The target is a leucyl aminopeptidase from Eubacteriales, and the sequence used here may represent just one of its domains.

Target sequence: MEDNRIIECIERAHYILSNLMAVKPGEEVLIAIDPQTDMRMANAMAAAALMCGAEYNVSMMPIRGKDKATIFPKTLELAMEACDVFVGMTTASGAAIYNNRLKELMNEKKLREVSICLRHIDNFTRGGALARTA

Starting design, a minibinder of 83 residues: QDQLHILIDLGTEKIYIFGDEDDMLDLADELEEDGFDEEDFIFASIYLEELTEKNKEAVEDIVKMYSDFFEKYGDEEEIEEEE

Predicted complex (target, then binder):
Amino acid sequence: MEDNRIIECIERAHYILSNLMAVKPGEEVLIAIDPQTDMRMANAMAAAALMCGAEYNVSMMPIRGKDKATIFPKTLELAMEACDVFVGMTTASGAAIYNNRLKELMNEKKLREVSICLRHIDNFTRGGALARTA
Amino acid sequence: QDQLHILIDLGTEKIYIFGDEDDMLDLADELEEDGFDEEDFIFASIYLEELTEKNKEAVEDIVKMYSDFFEKYGDEEEIEEEE
């Protein structure tokens, strides 16, 4: 591990899952990543799910092209059908929220979601890289 | 269907709230066309079949957290609402 900056992510990660997404004990939290995801942020979200008493699953999918219509592996889409909360942290497609299956499941009230497109940990921990460079 | 969609744009330090997901995604597309980086976005979507006090508090806290941060470190624009 190159540094300990995961510690800086924990408070916000826990706030997002506990308060914004209202994760409850026993719920299923599915965290989707790709090979370029900053694992300090992804592991902070997994730790936050654990802190909420939830079952977490971090699932890596391949990097997709630049098309905003994200195409997920079938196995990931099937896992989405079983989760209560989906956390999209893939980097190359922009935002997981453009995935059609995710939209269908949300419209059917079968899950709730948060998509965190952030590639820079400072954006996750402090509100934005621009705010830090002053 | 009652859904709440939140777009937090860290690049412009603005928070946008929508009842319709497509309106949120349309704004995100416009922001990217204007040169803002989608990589600075947080999208959160929940359904409000039953709005709980914890959900209401969390939304208010997120809005306040980013608004306080923007006030403390700059004189950037306040939160804009979309309808």

The site centers on a target strand running from R112 to I116, flanked by a helix bearing Y15 to M21, a helical patch at I97 and Y98, and nearby loops. The binder lays its third strand alongside the target strand, with its helices to either side. All structures and outcomes here are computed predictions, and none has been measured.

The first step is A58S, in the binder's second helix, where alanine rests against target N19 and L20. What does adding a hydroxyl do?

Predicted affinity is lower, and the model cannot place the binder reliably. The spot may be snug and partly nonpolar, suiting a methyl better than a polar or larger group. The starting design remains the current lead.

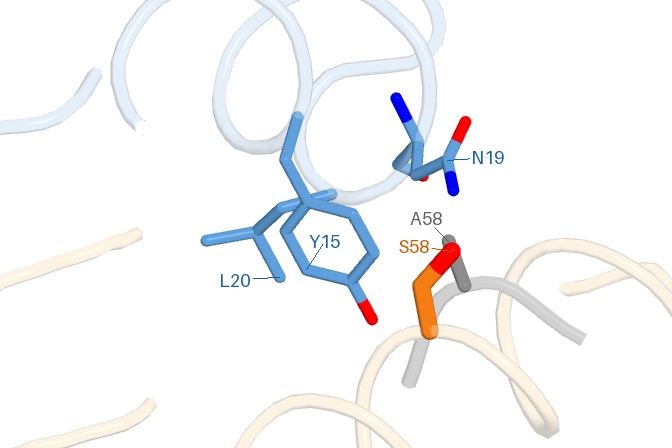
A58S beside target Y15, N19 and L20, with the old side chain in gray, the new one in orange and target residues in blue. Here and below, any dashes link polar atoms that lie close in one sampled model; the text counts only contacts that most of the models share.

In the same helix, I62 touches target L20. How does its isomer fare in I62L?

Predicted affinity is about the same. Leucine meets target A129 and L130 instead, and binder N55 gains a hydrogen bond to the target's L20 backbone, while contacts with target Y15, N123 and G127 are lost elsewhere. Gains and losses may cancel in this setting, and the mutation is not kept.

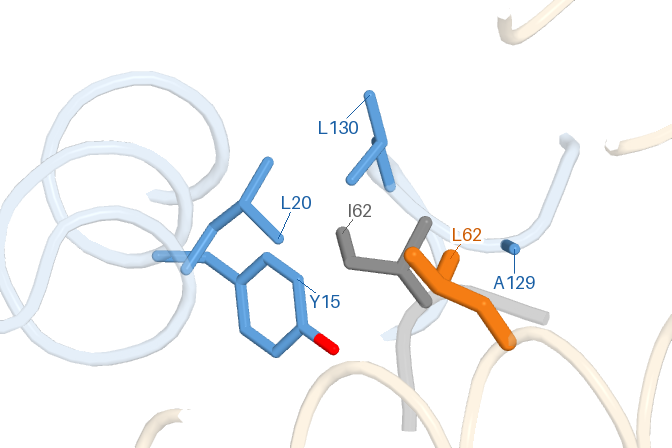
I62L with target Y15, L20, A129 and L130.

Binder L10, in a loop, touches target L118, N123, G127 and G128, while Y47, on the third strand, lies against target K109 and L111. What follows from L10V/Y47P?

The pair gives higher predicted affinity and becomes the current lead. Valine keeps only the contact with target N123, and proline meets target K109 and R112. Smaller side chains may settle more easily here, and proline may stiffen the strand's end, but neither mutation can be credited alone.

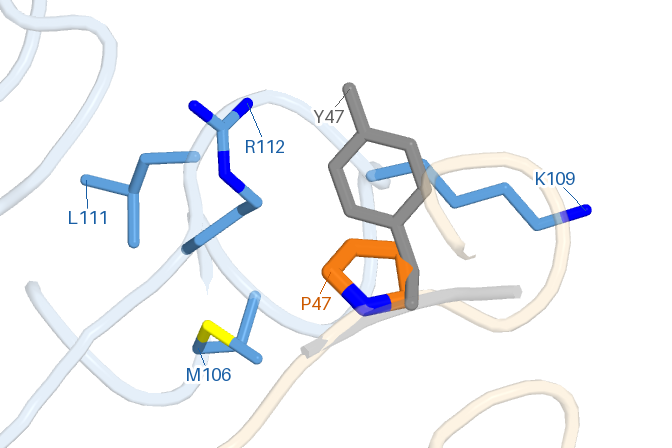
Y47P, one mutation of the pair, with target M106, K109, L111 and R112.

The binder's loop residue G11 has no lasting contact with the target. What is the effect of G11D?

Predicted affinity is far lower, with no dependable binding arrangement. The contacts do not explain this. Glycine allows backbone angles that other residues disfavor, so the loop may need it for its shape.

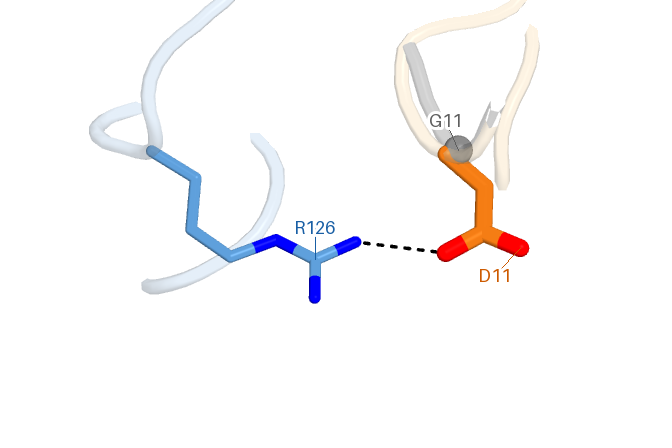
G11D near target R126.

On the binder's third strand, I46 lies against target M21 and R112. How does I46E turn out, placing an acid near that arginine?

It leaves predicted affinity far lower and the binder's position uncertain. Isoleucine probably covers the methionine and the hydrocarbon part of the arginine, and a possible salt bridge would not repay the cost of burying a charge there.

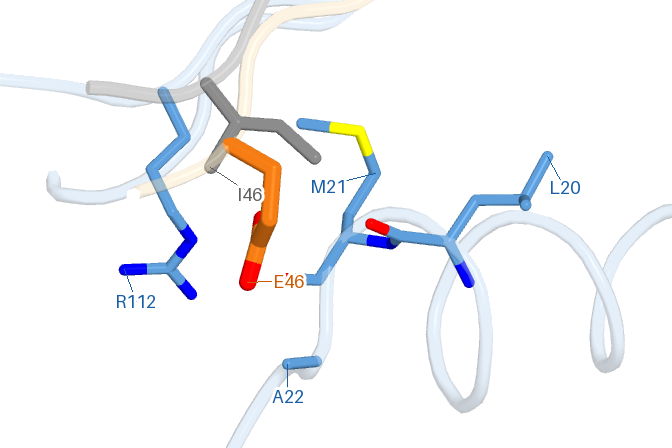
I46E with target L20, M21, A22 and R112.

Binder I42, on the third strand, touches target L118. A58 sits against target N19 and L20, and in the current lead its backbone also hydrogen-bonds to target Y15. Where does I42F/A58K take the design?

Predicted affinity ends up far lower, and no trustworthy complex emerges. Both new side chains are larger and could crowd the interface, with lysine also bringing a charge. Their separate effects are unknown.

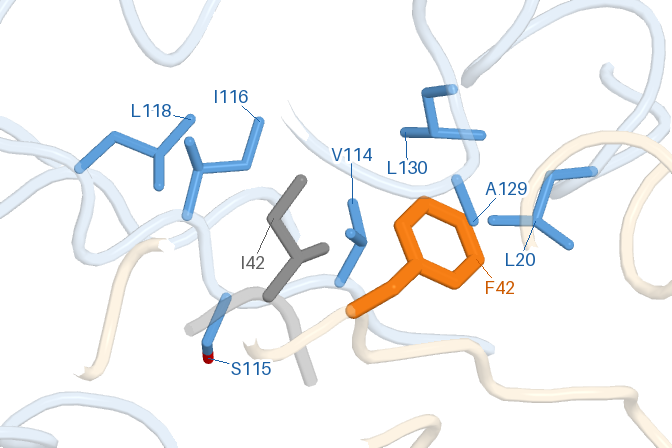
I42F, with the variant laid onto the earlier design's pose, among target residues including L20, I116, L118 and L130.

Binder F41, also on the third strand, forms a backbone hydrogen bond with the backbone of target C117. What happens with F41Y?

The result is lower predicted affinity. Tyrosine keeps the backbone bond and also leans on target C117, but binder F43 loses its contact with that cysteine, and binder E39 loses its salt bridge to target R119. New contacts from binder D40 and A44 apparently do not compensate. Phenylalanine's nonpolar ring may seat its neighbors better.

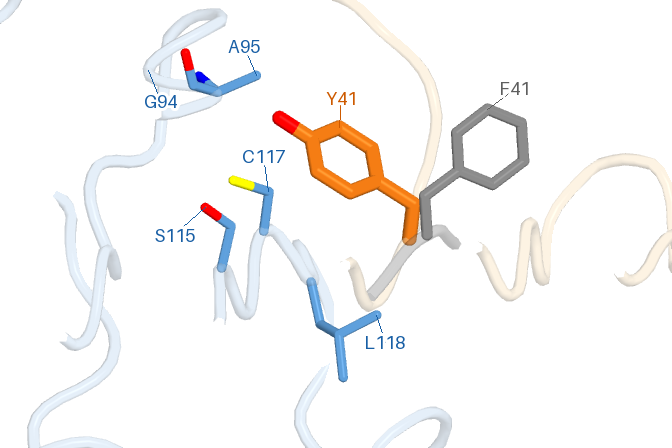
F41Y with target G94, A95, S115, C117 and L118.

Threonine is smaller and common in strands. How does F41T do at this same position, paired with the backbone of target C117?

Here too, predicted affinity is lower. The backbone bond survives, but the binder shifts. Its D40 gains hydrogen bonds to the backbone of target C117 and R119, while its L25 and D29 lose hold of target Y98. Since both replacements preserve the backbone bond, the phenylalanine side chain itself seems to matter.

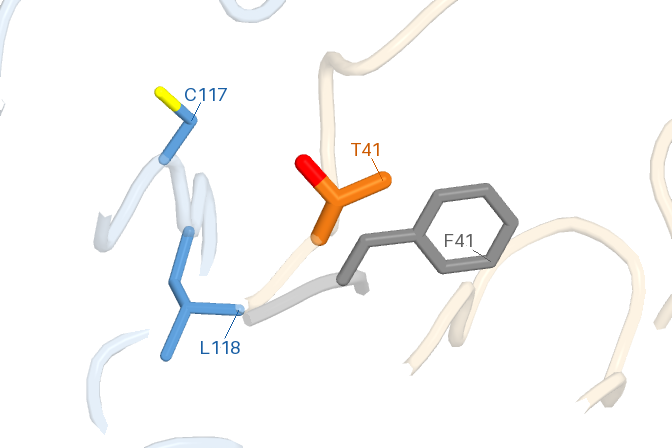
F41T beside target C117 and L118.

In a binder loop, E50 rests against target R112 and forms a salt bridge with it. What comes of E50D, which has the same charge?

Predicted affinity comes out lower. Aspartate still touches the arginine, but the salt bridge is gone, probably because the side chain is one carbon shorter. A new hydrogen bond from binder E38 to the target's A95 backbone does not appear to make up for it.

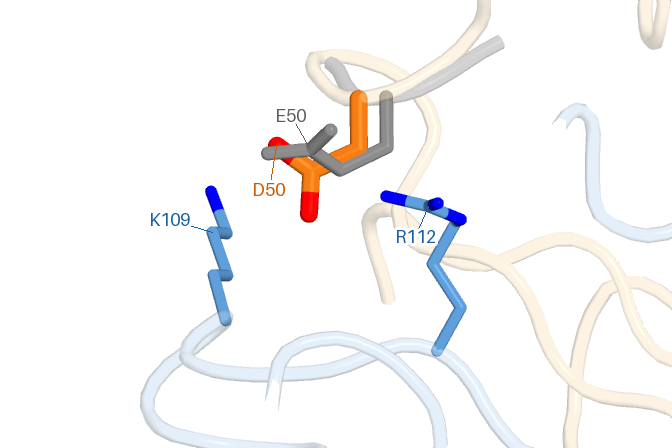
E50D with target K109 and R112.

I6, on the binder's first strand, only grazes target L20. What does I6L do?

There is no appreciable change in predicted affinity. Leucine makes the same faint contact, so the target probably has little way to distinguish the isomers. The current lead keeps isoleucine.

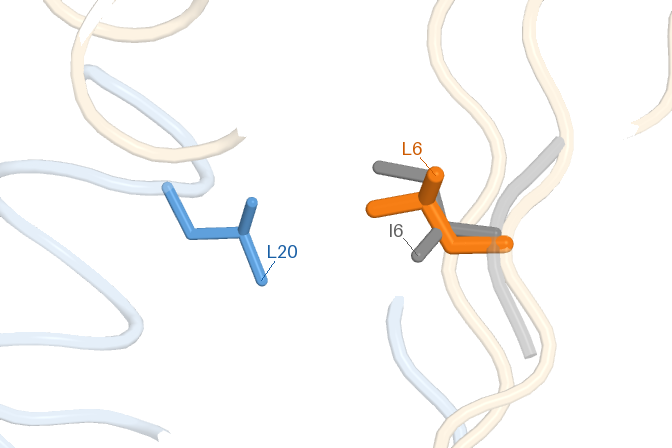
I6L near target L20.

In the binder's first helix, D22 forms a salt bridge with target K103. How does the design respond to D22P?

Predicted affinity holds roughly level, and the mutation is not carried forward. Proline makes no lasting target contact, and the binder shifts. Its D37 gains a salt bridge to target R119, and its A28 and E38 meet target Y98, while D29 loses its hydrogen bond to that tyrosine and F43 loses side-chain contacts with the target strand. The new interactions may offset the lost ones.

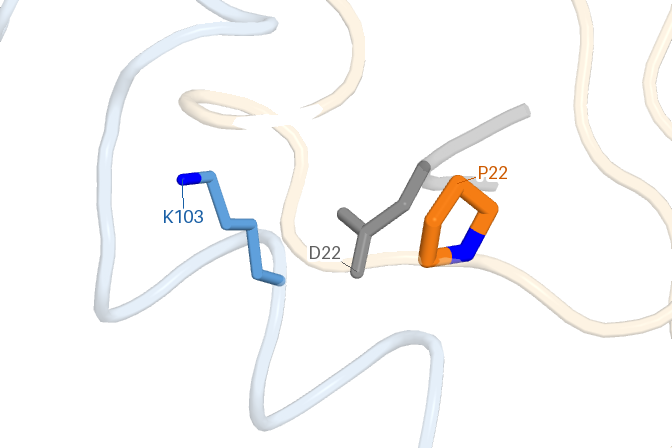
D22P near target K103.

Binder S45, on the third strand, hydrogen-bonds to target E113 through both backbone and side chain, and the loop residue E49 touches target K109. What is the outcome of S45H/E49Y?

Far lower predicted affinity follows, with no reliable placement of the binder. Histidine may be too bulky where the strands meet, and tyrosine removes a negative charge near the target's lysines. Either or both could be responsible.

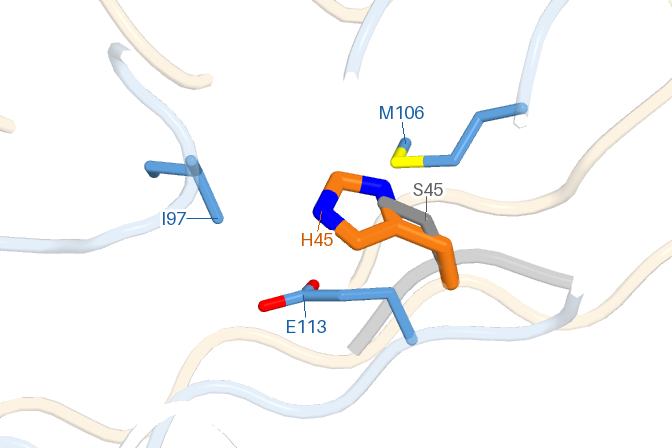
S45H, one mutation of the pair, with target I97, M106 and E113.

A44, midway along the binder's third strand, lightly brushes target L20, M21, E113 and V114. What does the long, charged side chain of A44R bring?

Predicted affinity is far lower, and the model settles on no convincing complex. Alanine's light contacts probably reflect a small residue in an enclosed, mostly nonpolar space. Arginine would struggle to fit there, even with a target glutamate nearby.

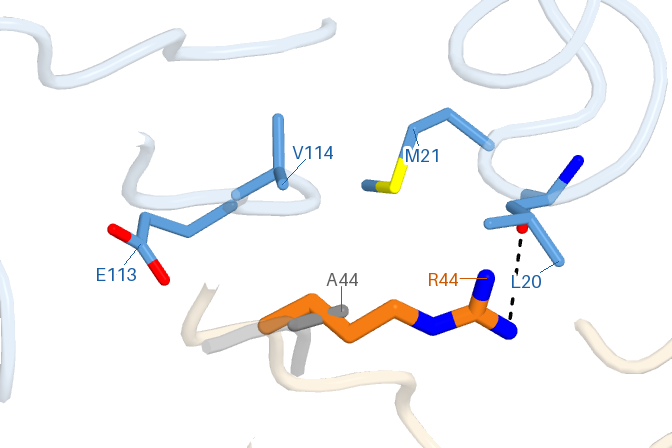
A44R among target L20, M21, E113 and V114.

Binder P47 lies against target K109 and R112, and A58 against target N19 and L20, with its backbone bonded to target Y15. How does P47E/A58E perform?

The two glutamates give far lower predicted affinity and an unresolved binding position. An acid might seem suited to the basic residues around position 47, but the other puts charge and bulk beside target L20. That is a plausible cause, though the loss of proline may also contribute.

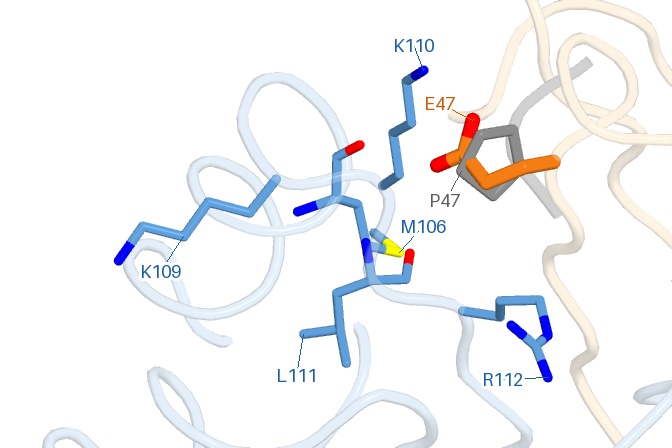
P47E, one mutation of the pair, with target M106, K109, K110, L111 and R112.

A58V keeps the side chain nonpolar where alanine meets target N19 and L20 and bonds through its backbone to target Y15. What is the result?

Predicted affinity is lower. Valine touches all three target residues, but the backbone hydrogen bond is no longer seen. Its branched side chain may hold the helix slightly away, and valine is also a poorer helix former. Together with the serine result, this suggests a need for something both small and nonpolar.

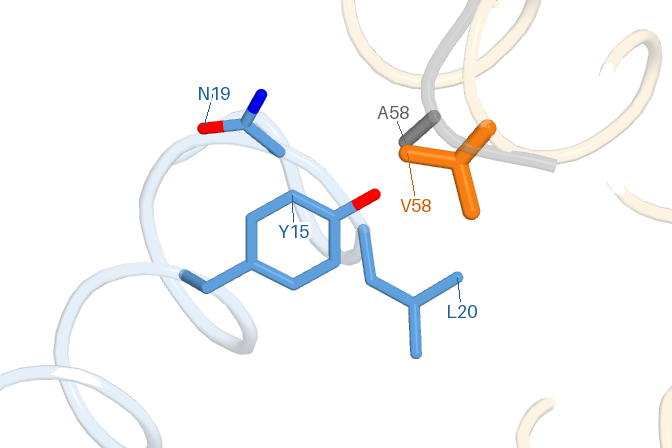
A58V with target Y15, N19 and L20.

Q3, on the binder's first strand, touches target M106 and hydrogen-bonds to its backbone. What happens with Q3R?

Predicted affinity is higher, and this variant becomes the current lead. Arginine retains both interactions and adds a hydrogen bond to the backbone of target L111, while binder E38 gains a contact with target A95. Arginine's length and multiple hydrogen-bond donors probably let it bridge backbone carbonyls that glutamine cannot span.

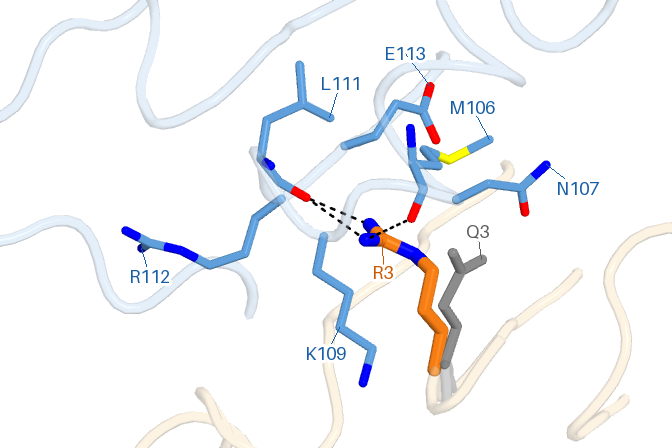
Q3R with target residues including M106, K109, L111 and E113.

In the current lead, binder I62 touches target A129. How does I62L fare in this background?

This time predicted affinity is higher, and the mutation joins the current lead. Leucine rests against target L130, where its shape may give a better nonpolar fit. The same mutation is neutral in the starting design, so its value seems to depend on the mutations adopted since, perhaps through how they seat the binder.

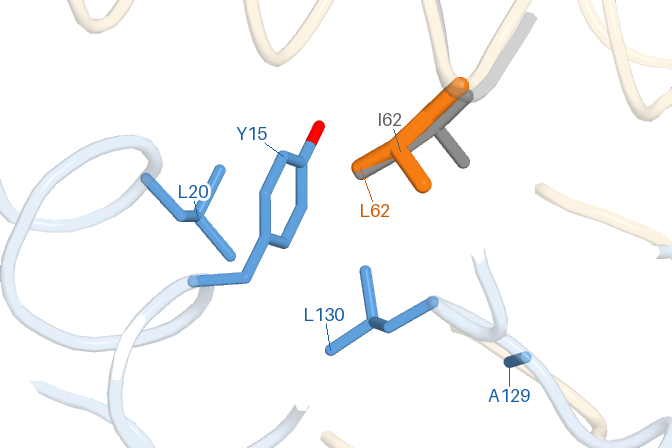
I62L with target Y15, L20, A129 and L130.

E13, on the binder's second strand, makes only glancing contact with target G127. What does shortening it with E13D do?

Predicted affinity is essentially unchanged. Aspartate has no lasting target contact, while binder L62 gains a contact with target L20 and binder I42 loses one with target I116. The position is probably too peripheral for this swap to matter, and glutamate stays.

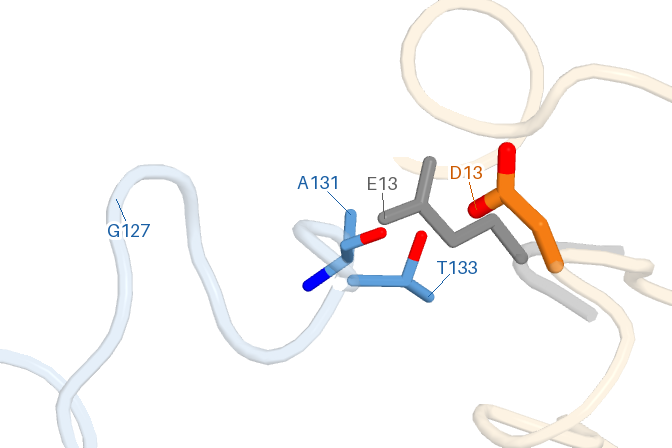
E13D near target G127, A131 and T133.

The best design overall carries Q3R/L10V/Y47P/I62L. Its predicted affinity is far higher than that of the starting design, and its interface is modelled with confidence.

Final sequence: QDRLHILIDVGTEKIYIFGDEDDMLDLADELEEDGFDEEDFIFASIPLEELTEKNKEAVEDLVKMYSDFFEKYGDEEEIEEEE

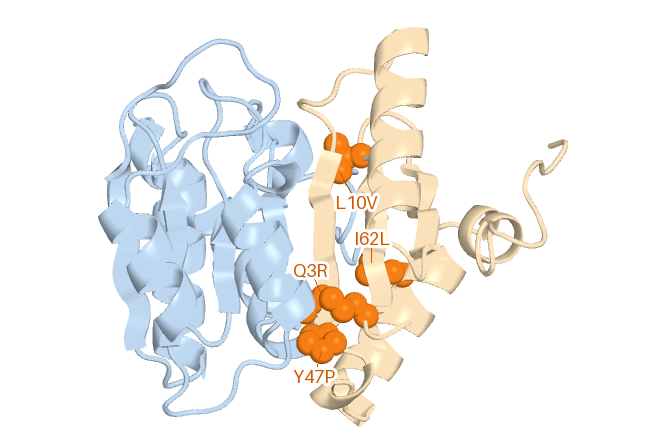
The whole final complex, with the target in pale blue, the binder in pale orange and side chains that differ from the start as orange spheres.

For this target, the predictions favor a binder strand whose F41, F43 and S45 pair through their backbones with target C117, S115 and E113. Along that strand they favor phenylalanine at 41, a small residue at 44, and a nonpolar side chain at 46 against target M21. In the binder's second helix, alanine at 58 suits target N19 and L20, and leucine at 62 suits target L130 once the other mutations are present.

Around this core, the predictions favor arginine at binder position 3, reaching the backbone of target M106 and L111, glutamate over aspartate at 50 near the target's basic residues, and glycine at 11. Valine at 10 and proline at 47 are supported only as a pair. The final model also has binder L25 and D29 holding target Y98, and binder E39 bridging to target R119, although these positions are not tested directly.

The mutations to avoid, by these predictions, are those that put charge or bulk at binder positions 44 and 46, add polarity or size at 58, or swap the ring at 41 for a hydroxyl-bearing side chain. Larger residues at 42 and 45 are suspect, but are tried only alongside other mutations. Positions 6, 13 and 22 tolerate the replacements tried, with no clear predicted gain.